The binder covers a mostly helical surface of a bacterial HEPN domain-containing protein, where nonpolar side chains lie among asparagines and positively charged arginines.

Target sequence: MLAKDKDWARGYAKQALSDLDAREILVRGNAEKCHRLHFHQMAAEKMCKAYLTVANGHENVKKIHAYVARNLPIIARQFYSVKNDNNEISRWEISEIKRLSREIEILAPACDHGDLRKDNSEYPWQDGNGKIQTPCEYKFSNINDGSRAITRLIRLIREASEYYSR

The starting design is an 88-residue minibinder: VEELRERLDEAIERADEVAEEAKTASPSQKKRILNLLYQAFPELQTVLFKAMNALADADEEDREELEELIERANKELDEVHDSIDALS

Here is the predicted structure of the unmutated complex.
Amino acid sequence: MLAKDKDWARGYAKQALSDLDAREILVRGNAEKCHRLHFHQMAAEKMCKAYLTVANGHENVKKIHAYVARNLPIIARQFYSVKNDNNEISRWEISEIKRLSREIEILAPACDHGDLRKDNSEYPWQDGNGKIQTPCEYKFSNINDGSRAITRLIRLIREASEYYSR
Amino acid sequence: VEELRERLDEAIERADEVAEEAKTASPSQKKRILNLLYQAFPELQTVLFKAMNALADADEEDREELEELIERANKELDEVHDSIDALS
């Protein structure tokens, strides 16, 4: 690992923490759900980018999306193996993280997510019935951002980002 | 491109061997096999990312092969995830 890769990973991690702090401000202010979810997605992506920078080198990952749905569960397993008495995350908890990681990844509009899911947090989209959906009016019922599962996921992203920010 | 294909072929072969062993793993072997499955990610991800970076600058001739390598790497990474989940 190059010394500059550690600096890049630290930068991604610090920005992820900043995005989480912005999310907390939006939550306290009762901002529309799309905004709270957007900052959640940005923090997750940057934390995953910090992880990939350390694991694969910044030169290989600087122009690549973070593969949040794939990498967040890996990171969760690694962090829980240090803290868990039996060195494993529960099946129920990892299943929740996998589902939520996929939902969070879909929130980013920049990549082609396979045409079936366009319910992103940033831009209007046309649904399967031809109706134009707008994020600020959309319910995002697939994500309960006040749930215990989301709270645990936010804590994971924060803890991992703190680790890479050092 | 030829080097990336060779690296990917080797990484897939190693990952498939561990995944096959995982299907019959005893409880005492679980931790060791999980570690081997996790060790499959670095090389598979390196090949994926190098192929994606090469695709950005690829001419028409190389584009189809690089897209195939990307698809194969993504598929294998997902299969390793499935093996970890099944074993856990």

Its second helix lays F49 against target L52, N56, N60, V61, I64 and Y67, while its third helix faces target R70, I74, R77 and K98. Every effect below is judged from a modelled interface, so structures and outcomes alike are computed, not measured. Each mutant is made from, and compared with, the parent, meaning the best design so far.

## Mutant 1

Q: What does Q29->E do in the binder's second helix?

A: Predicted binding is essentially unchanged. Neither glutamine nor glutamate keeps a contact with the target, so the added negative charge has no partner there. The parent stays.

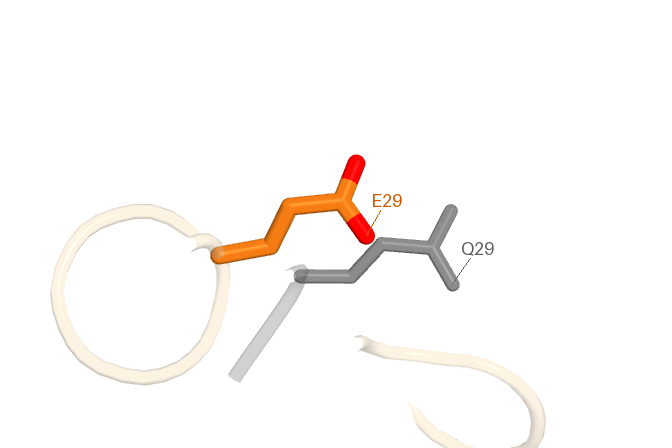
Q29->E, with the old side chain gray and the new one orange; target residues, blue in other close-ups, are too distant to appear. These views use one predicted model apiece and draw its polar contacts as dashes; the text counts only contacts that most of the models share.

## Mutant 2

Q: Does E6->Q, which removes a charge from the first helix, matter?

A: It makes no real difference to predicted binding. Neither side chain engages the target, and the change is not kept.

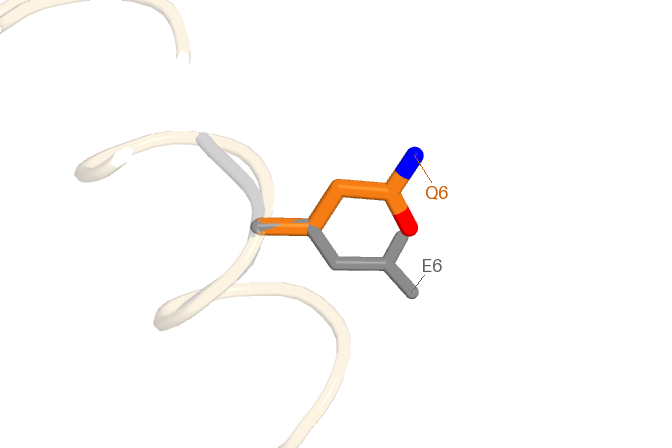
E6->Q, with no target residue near enough to draw.

## Mutant 3

Q: What follows from F41->Y in the second helix?

A: The prediction holds about level. Binder F41 rests against target I74, and tyrosine keeps that contact while also reaching target R70. The site seems to tolerate a hydroxyl on the ring without rewarding it, and F41 remains.

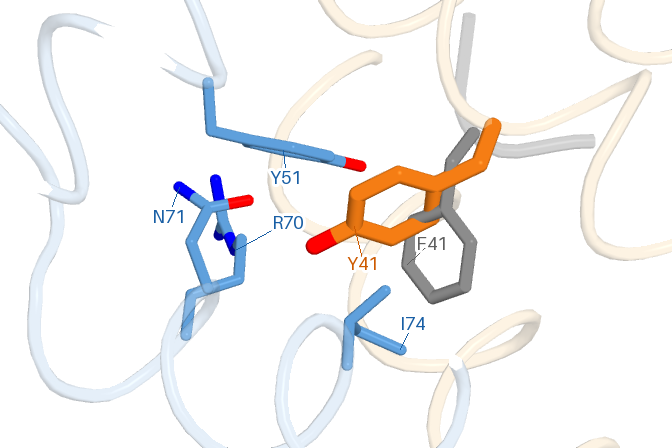
F41->Y beside target Y51, R70, N71 and I74.

## Mutant 4

Q: How does F41->L fare at the same position?

A: It is predicted to weaken binding. Leucine still touches target I74, but binder L48 and M52 lose target Y67, and binder S88 loses its backbone hydrogen bond to target R91. The flat aromatic ring may help seat the wider interface, and the parent retains it.

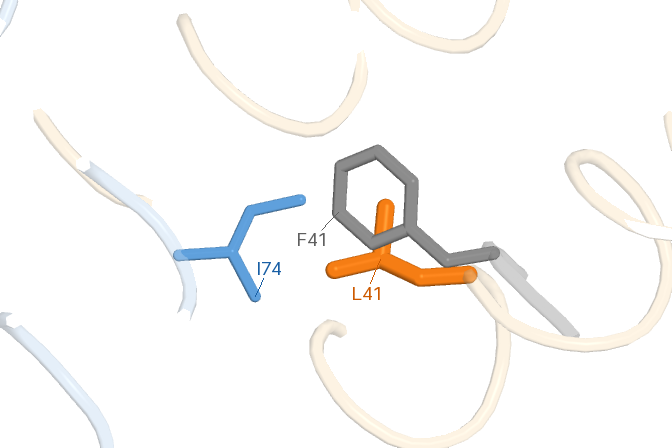
F41->L next to target I74.

## Mutant 5

Q: What happens with S88->D at the binder's C-terminus?

A: The change is neutral in the prediction. Serine's hydrogen bond to target R77 becomes a salt bridge with some packing, and the backbone bond to target R91 persists. At a chain end, a charge pair may be worth little more than the bond it replaces. S88 stays.

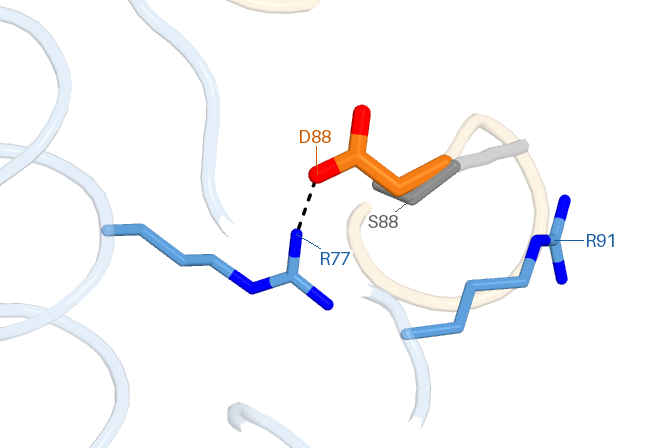
S88->D with target R77 and R91.

## Mutant 6

Q: What comes of K31->H + V47->P + H81->I, spread over the second and third helices?

A: A large predicted gain results, and all three changes enter the parent. Binder H31 leans on target N86, where lysine had no lasting contact. Position 47 stays off the target. Binder H81 touched target I74 and hydrogen-bonded to the backbone of target R70, whereas I81 packs against R70, plausibly along its nonpolar stem.

Binder L48, F49 and M52 all lose target Y67, perhaps because proline alters their helix. The gain cannot be assigned to any one change.

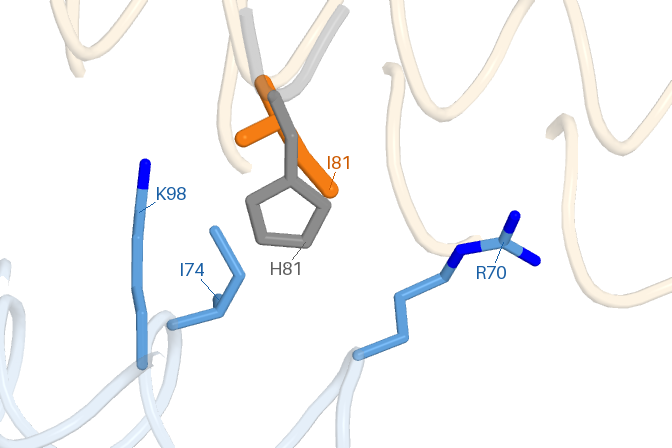
H81->I among target R70, I74 and K98.

## Mutant 7

Q: How does the design respond to Y38->I + F49->A + L77->Y?

A: With a large predicted loss, so the parent stands. In the parent, Y38 covers target I74, R77 and Q78, F49 fills the patch around target V61, and L77 lies against target R70. The mutant cannot be placed reliably on the target. Removing two rings and adding bulk elsewhere probably spoils the fit, though the shares are unknown.

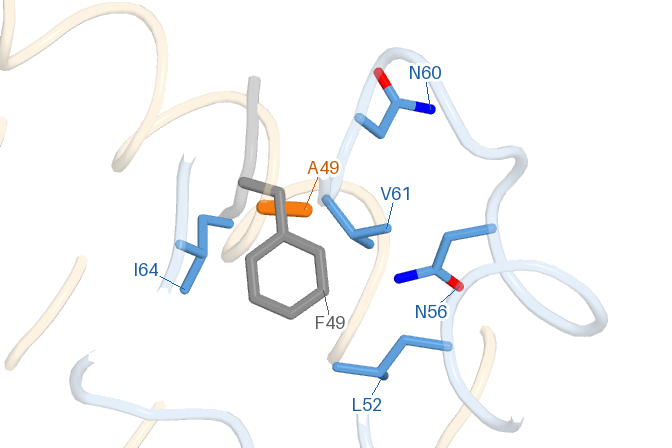
F49->A with target L52, N56, N60, V61 and I64.

## Mutant 8

Q: What is the effect of H31->R in the second helix?

A: This change is predicted to strengthen binding and is carried forward. Histidine only rested on target N86. Arginine hydrogen-bonds to that residue's backbone and to target S81, and forms a salt bridge with target E88, which binder K30 gives up. Its long reach and several hydrogen-bond donors appear to suit this polar edge.

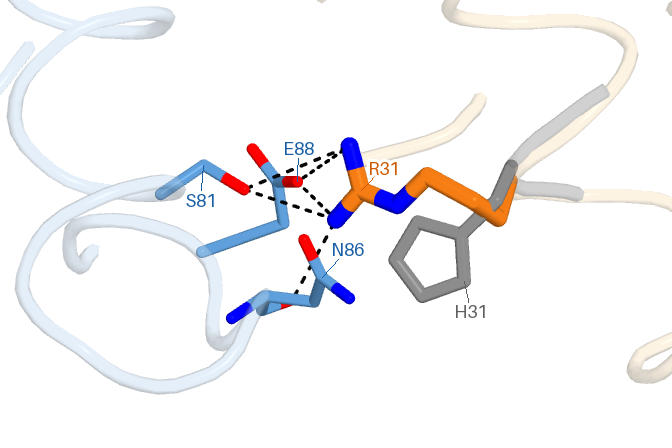
H31->R with target S81, N86 and E88.

## Mutant 9

Q: What does I81->F do in the third helix?

A: It is predicted to weaken binding greatly, and I81 is retained. Isoleucine sits against target R70, but the ring meets target P73, I74 and K98 instead. Binder R31 also loses its links to target N86 and E88, suggesting that the extra bulk shifts the binder.

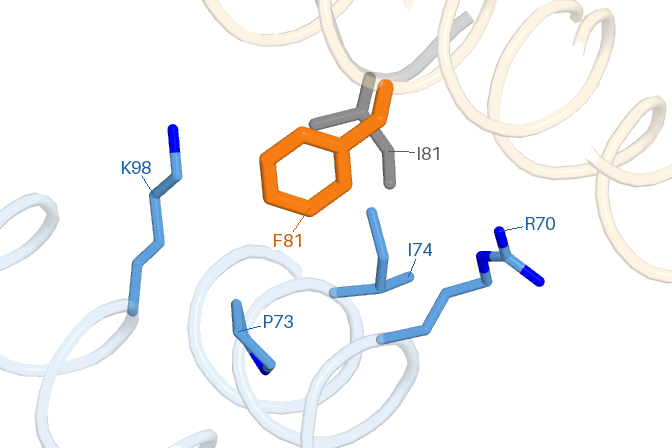
I81->F amid target R70, P73, I74 and K98.

## Mutant 10

Q: Where does L48->D + D78->W + I84->E lead?

A: To a large predicted loss, and none of the changes is kept. In the parent, L48 grazes target R70, D78 forms a salt bridge with it, and I84 packs against target R77. The mutant has no dependable modelled placement. Losing the salt bridge and charging two nonpolar positions are both plausible causes.

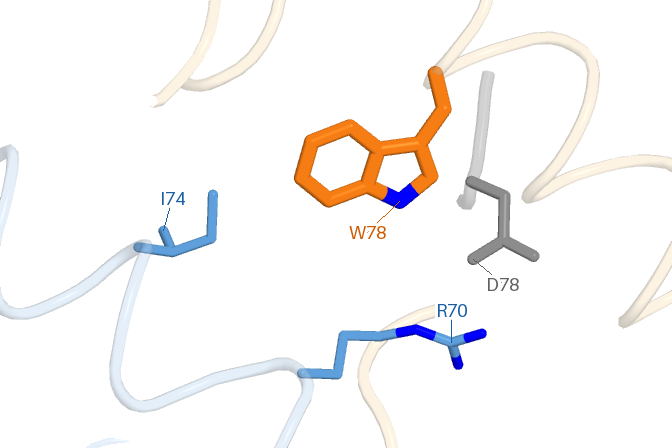
D78->W near target R70 and I74, with the mutant laid onto the parent's pose.

## Mutant 11

Q: Binder L77, in the third helix, lies against target R70. What does L77->D do?

A: The predicted loss is large. Aspartate still touches target R70 and adds a salt bridge, while binder L48, F49 and M52 regain target Y67 and binder R31 loses its bond to target N86. These contacts do not readily explain the result. Leucine's nonpolar surface may be worth more here than a charge pair, and L77 stays.

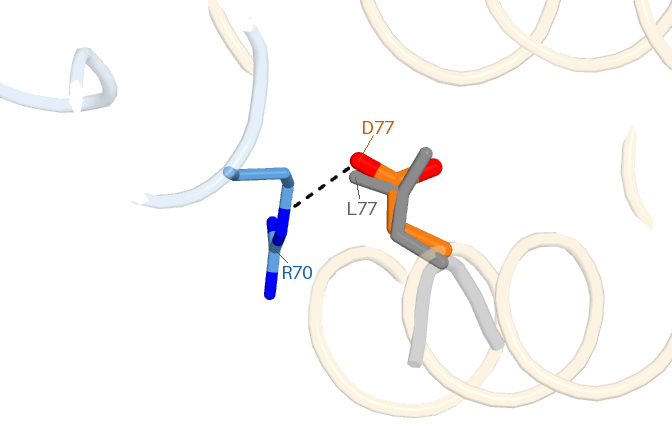
L77->D beside target R70.

## Mutant 12

Q: And the opposite charge, L77->R?

A: Binding is again predicted to weaken sharply. The new arginine trades packing against target R70 for a hydrogen bond to the backbone of target Y67. Despite new contacts, including a salt bridge from binder D82 to target K98, binder F41 leaves target R70 and binder R31 loses its bonds to target S81 and N86. Since both charges fare badly, the position probably needs a nonpolar residue. The parent keeps leucine.

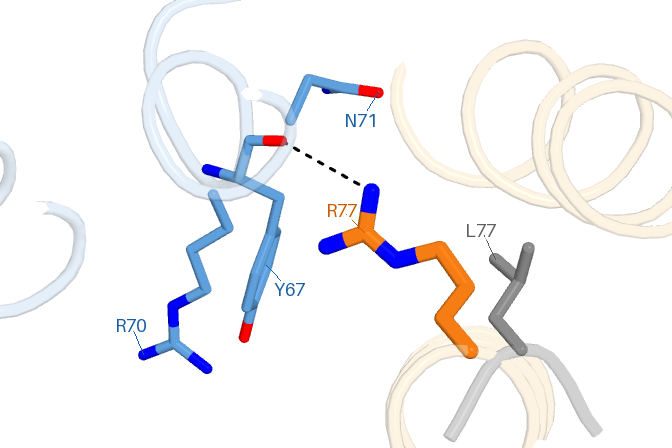
L77->R with target Y67, R70 and N71.

## Mutant 13

Q: How does Y38->R in the second helix turn out?

A: It brings a large predicted loss and is dropped. Tyrosine spans target I74, R77 and Q78, whereas arginine only brushes target R77 and S81. Binder R31 loses its polar bonds too. A positive charge beside a target arginine is likely a poor substitute for a packed ring.

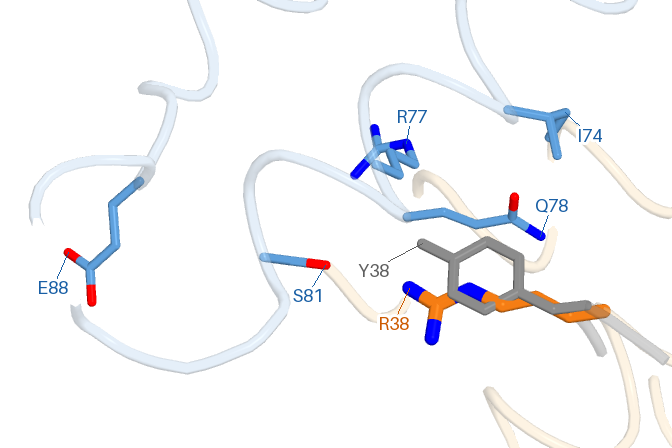
Y38->R with target I74, R77, Q78, S81 and E88.

## Mutant 14

Q: What happens with F49->S, further along that helix?

A: A steep predicted loss follows, so F49 remains. Phenylalanine nestles among target L52, N56, N60, V61 and I64, while serine scarcely reaches N56, N60 and I64. Binder R31 again loses its polar bonds. A small polar residue presumably leaves this partly hydrophobic patch unfilled, loosening even distant contacts.

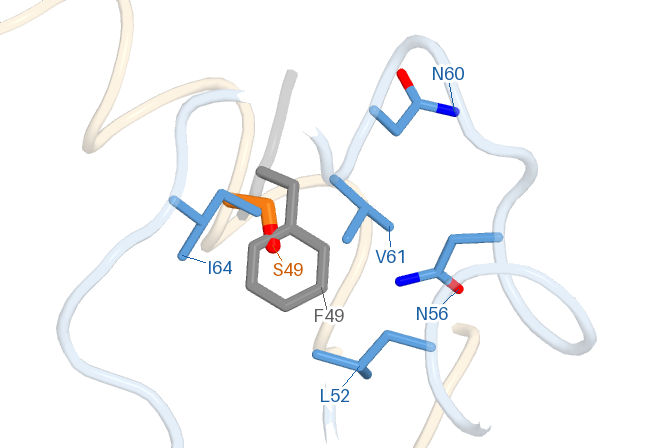
F49->S facing target L52, N56, N60, V61 and I64.

## Mutant 15

Q: What do F41->R + T46->L + F49->M, all in the second helix, do together?

A: They are predicted to weaken binding severely, and the parent is unchanged. The changes remove the ring against target R70 and I74, the threonine that hydrogen-bonds to target N56, and the ring beside target V61. The mutant's position on the target is too uncertain to describe new contacts, and no single change can be blamed.

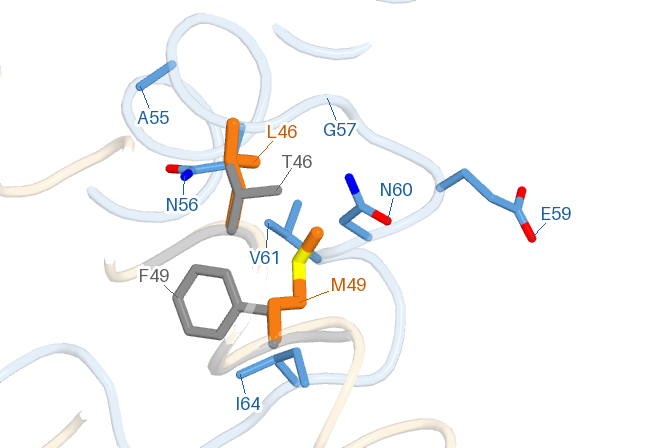
F49->M and T46->L near target A55, N56, N60, V61 and I64, with the mutant laid onto the parent's pose.

## Mutant 16

Q: How does F41->I compare with the parent?

A: It gives a predicted loss and is set aside. In this parent F41 touches target R70 and I74, but isoleucine reaches only I74. Hydrogen bonds to target N56 also rearrange, with binder Q45 and the T46 backbone replacing the P42 backbone. Taken with the leucine and tyrosine mutants, this points to a preference for an aromatic ring.

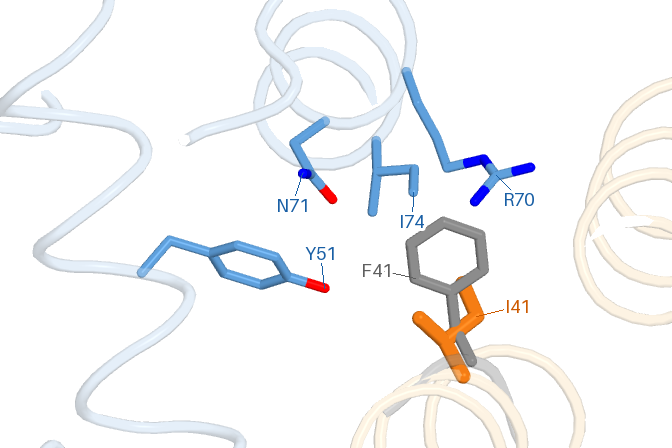
F41->I with target Y51, R70, N71 and I74.

## Mutant 17

Q: What does P42->N do at the neighbouring position?

A: There is a predicted gain, and N42 joins the parent. Asparagine keeps the backbone hydrogen bond to target N56, adds a hydrogen bond to target Y51 and packs against target A55. Binder F41 also gains packing with target N71, as does binder R31 with target N86. The amide offers bonding that proline's ring cannot, and removing proline may also relax the helix.

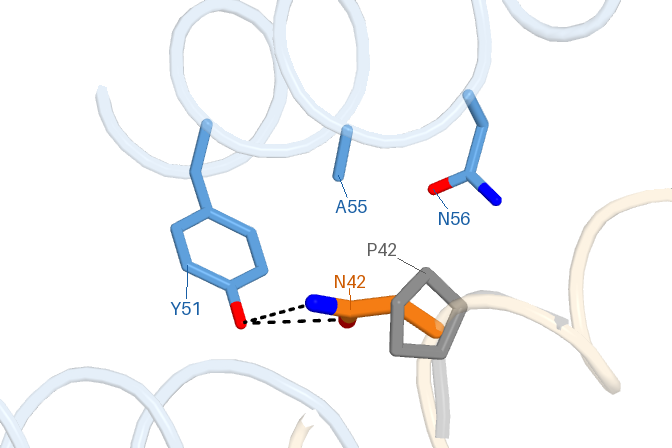
P42->N with target Y51, A55 and N56.

## Mutant 18

Q: What results from L34->M + T46->R + L77->M?

A: The combination is predicted to weaken binding and is not kept. Binder L34 grazed target E88, while M34 has no lasting contact. Binder R46 swaps threonine's hydrogen bond to target N56 for packing there and backbone-mediated bonds with target A55 and N60. Binder M77 still meets target R70. Although binder N53 and N74 gain contacts, binder R31 loses target S81 and N86, which may outweigh them. The individual effects cannot be separated.

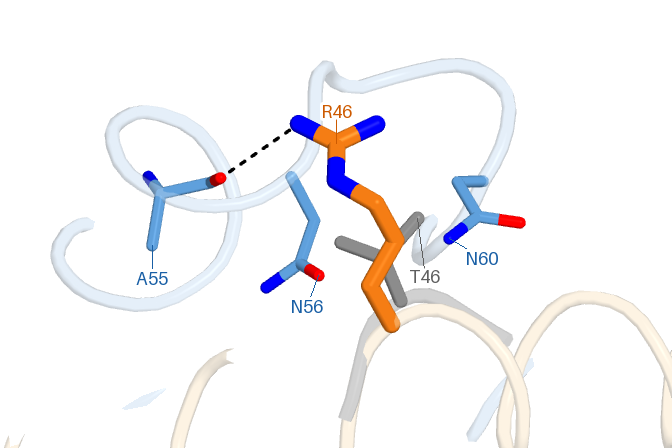
T46->R with target A55, N56 and N60.

## The resulting design

Mutant 17 is the best overall, with a large predicted gain over the start. It carries K31->R + P42->N + V47->P + H81->I.

Final sequence: VEELRERLDEAIERADEVAEEAKTASPSQKRRILNLLYQAFNELQTPLFKAMNALADADEEDREELEELIERANKELDEVIDSIDALS

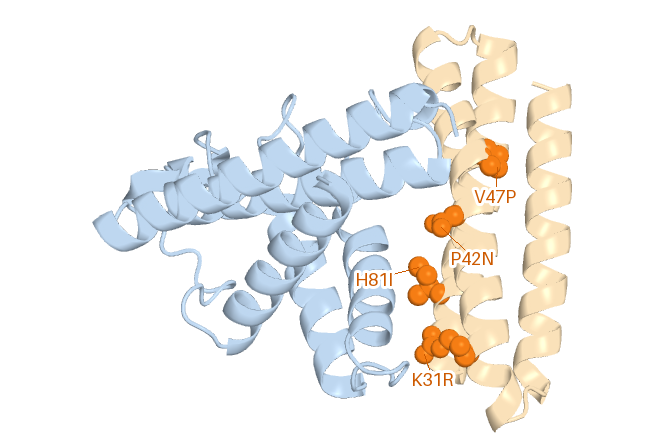
The final complex, with the target pale blue, the binder pale orange and side chains that differ from the start as orange spheres.

## What this target wants

The predictions favor aromatic rings along the binder's second helix: Y38 against target I74, R77 and Q78, phenylalanine or tyrosine at 41 against target R70 and I74, and F49 in the patch around target L52, V61 and I64. Around these they favor polar partners, with R31 reaching target S81, N86 and E88, and N42 bonding to target Y51.

On the third helix, they favor medium-sized nonpolar residues, L77 and I81, against target R70. Nearby, binder D78 pairs with target R70 and binder D85 with target R77 and K98, though neither acid is tested alone, and nor is binder P47.

The changes to avoid, by these predictions, are arginine at binder position 38, aliphatic residues at 41, a small polar residue at 49, either charge at 77 and a bulky phenyl ring at 81. An extra salt bridge is not expected to make up for lost nonpolar packing.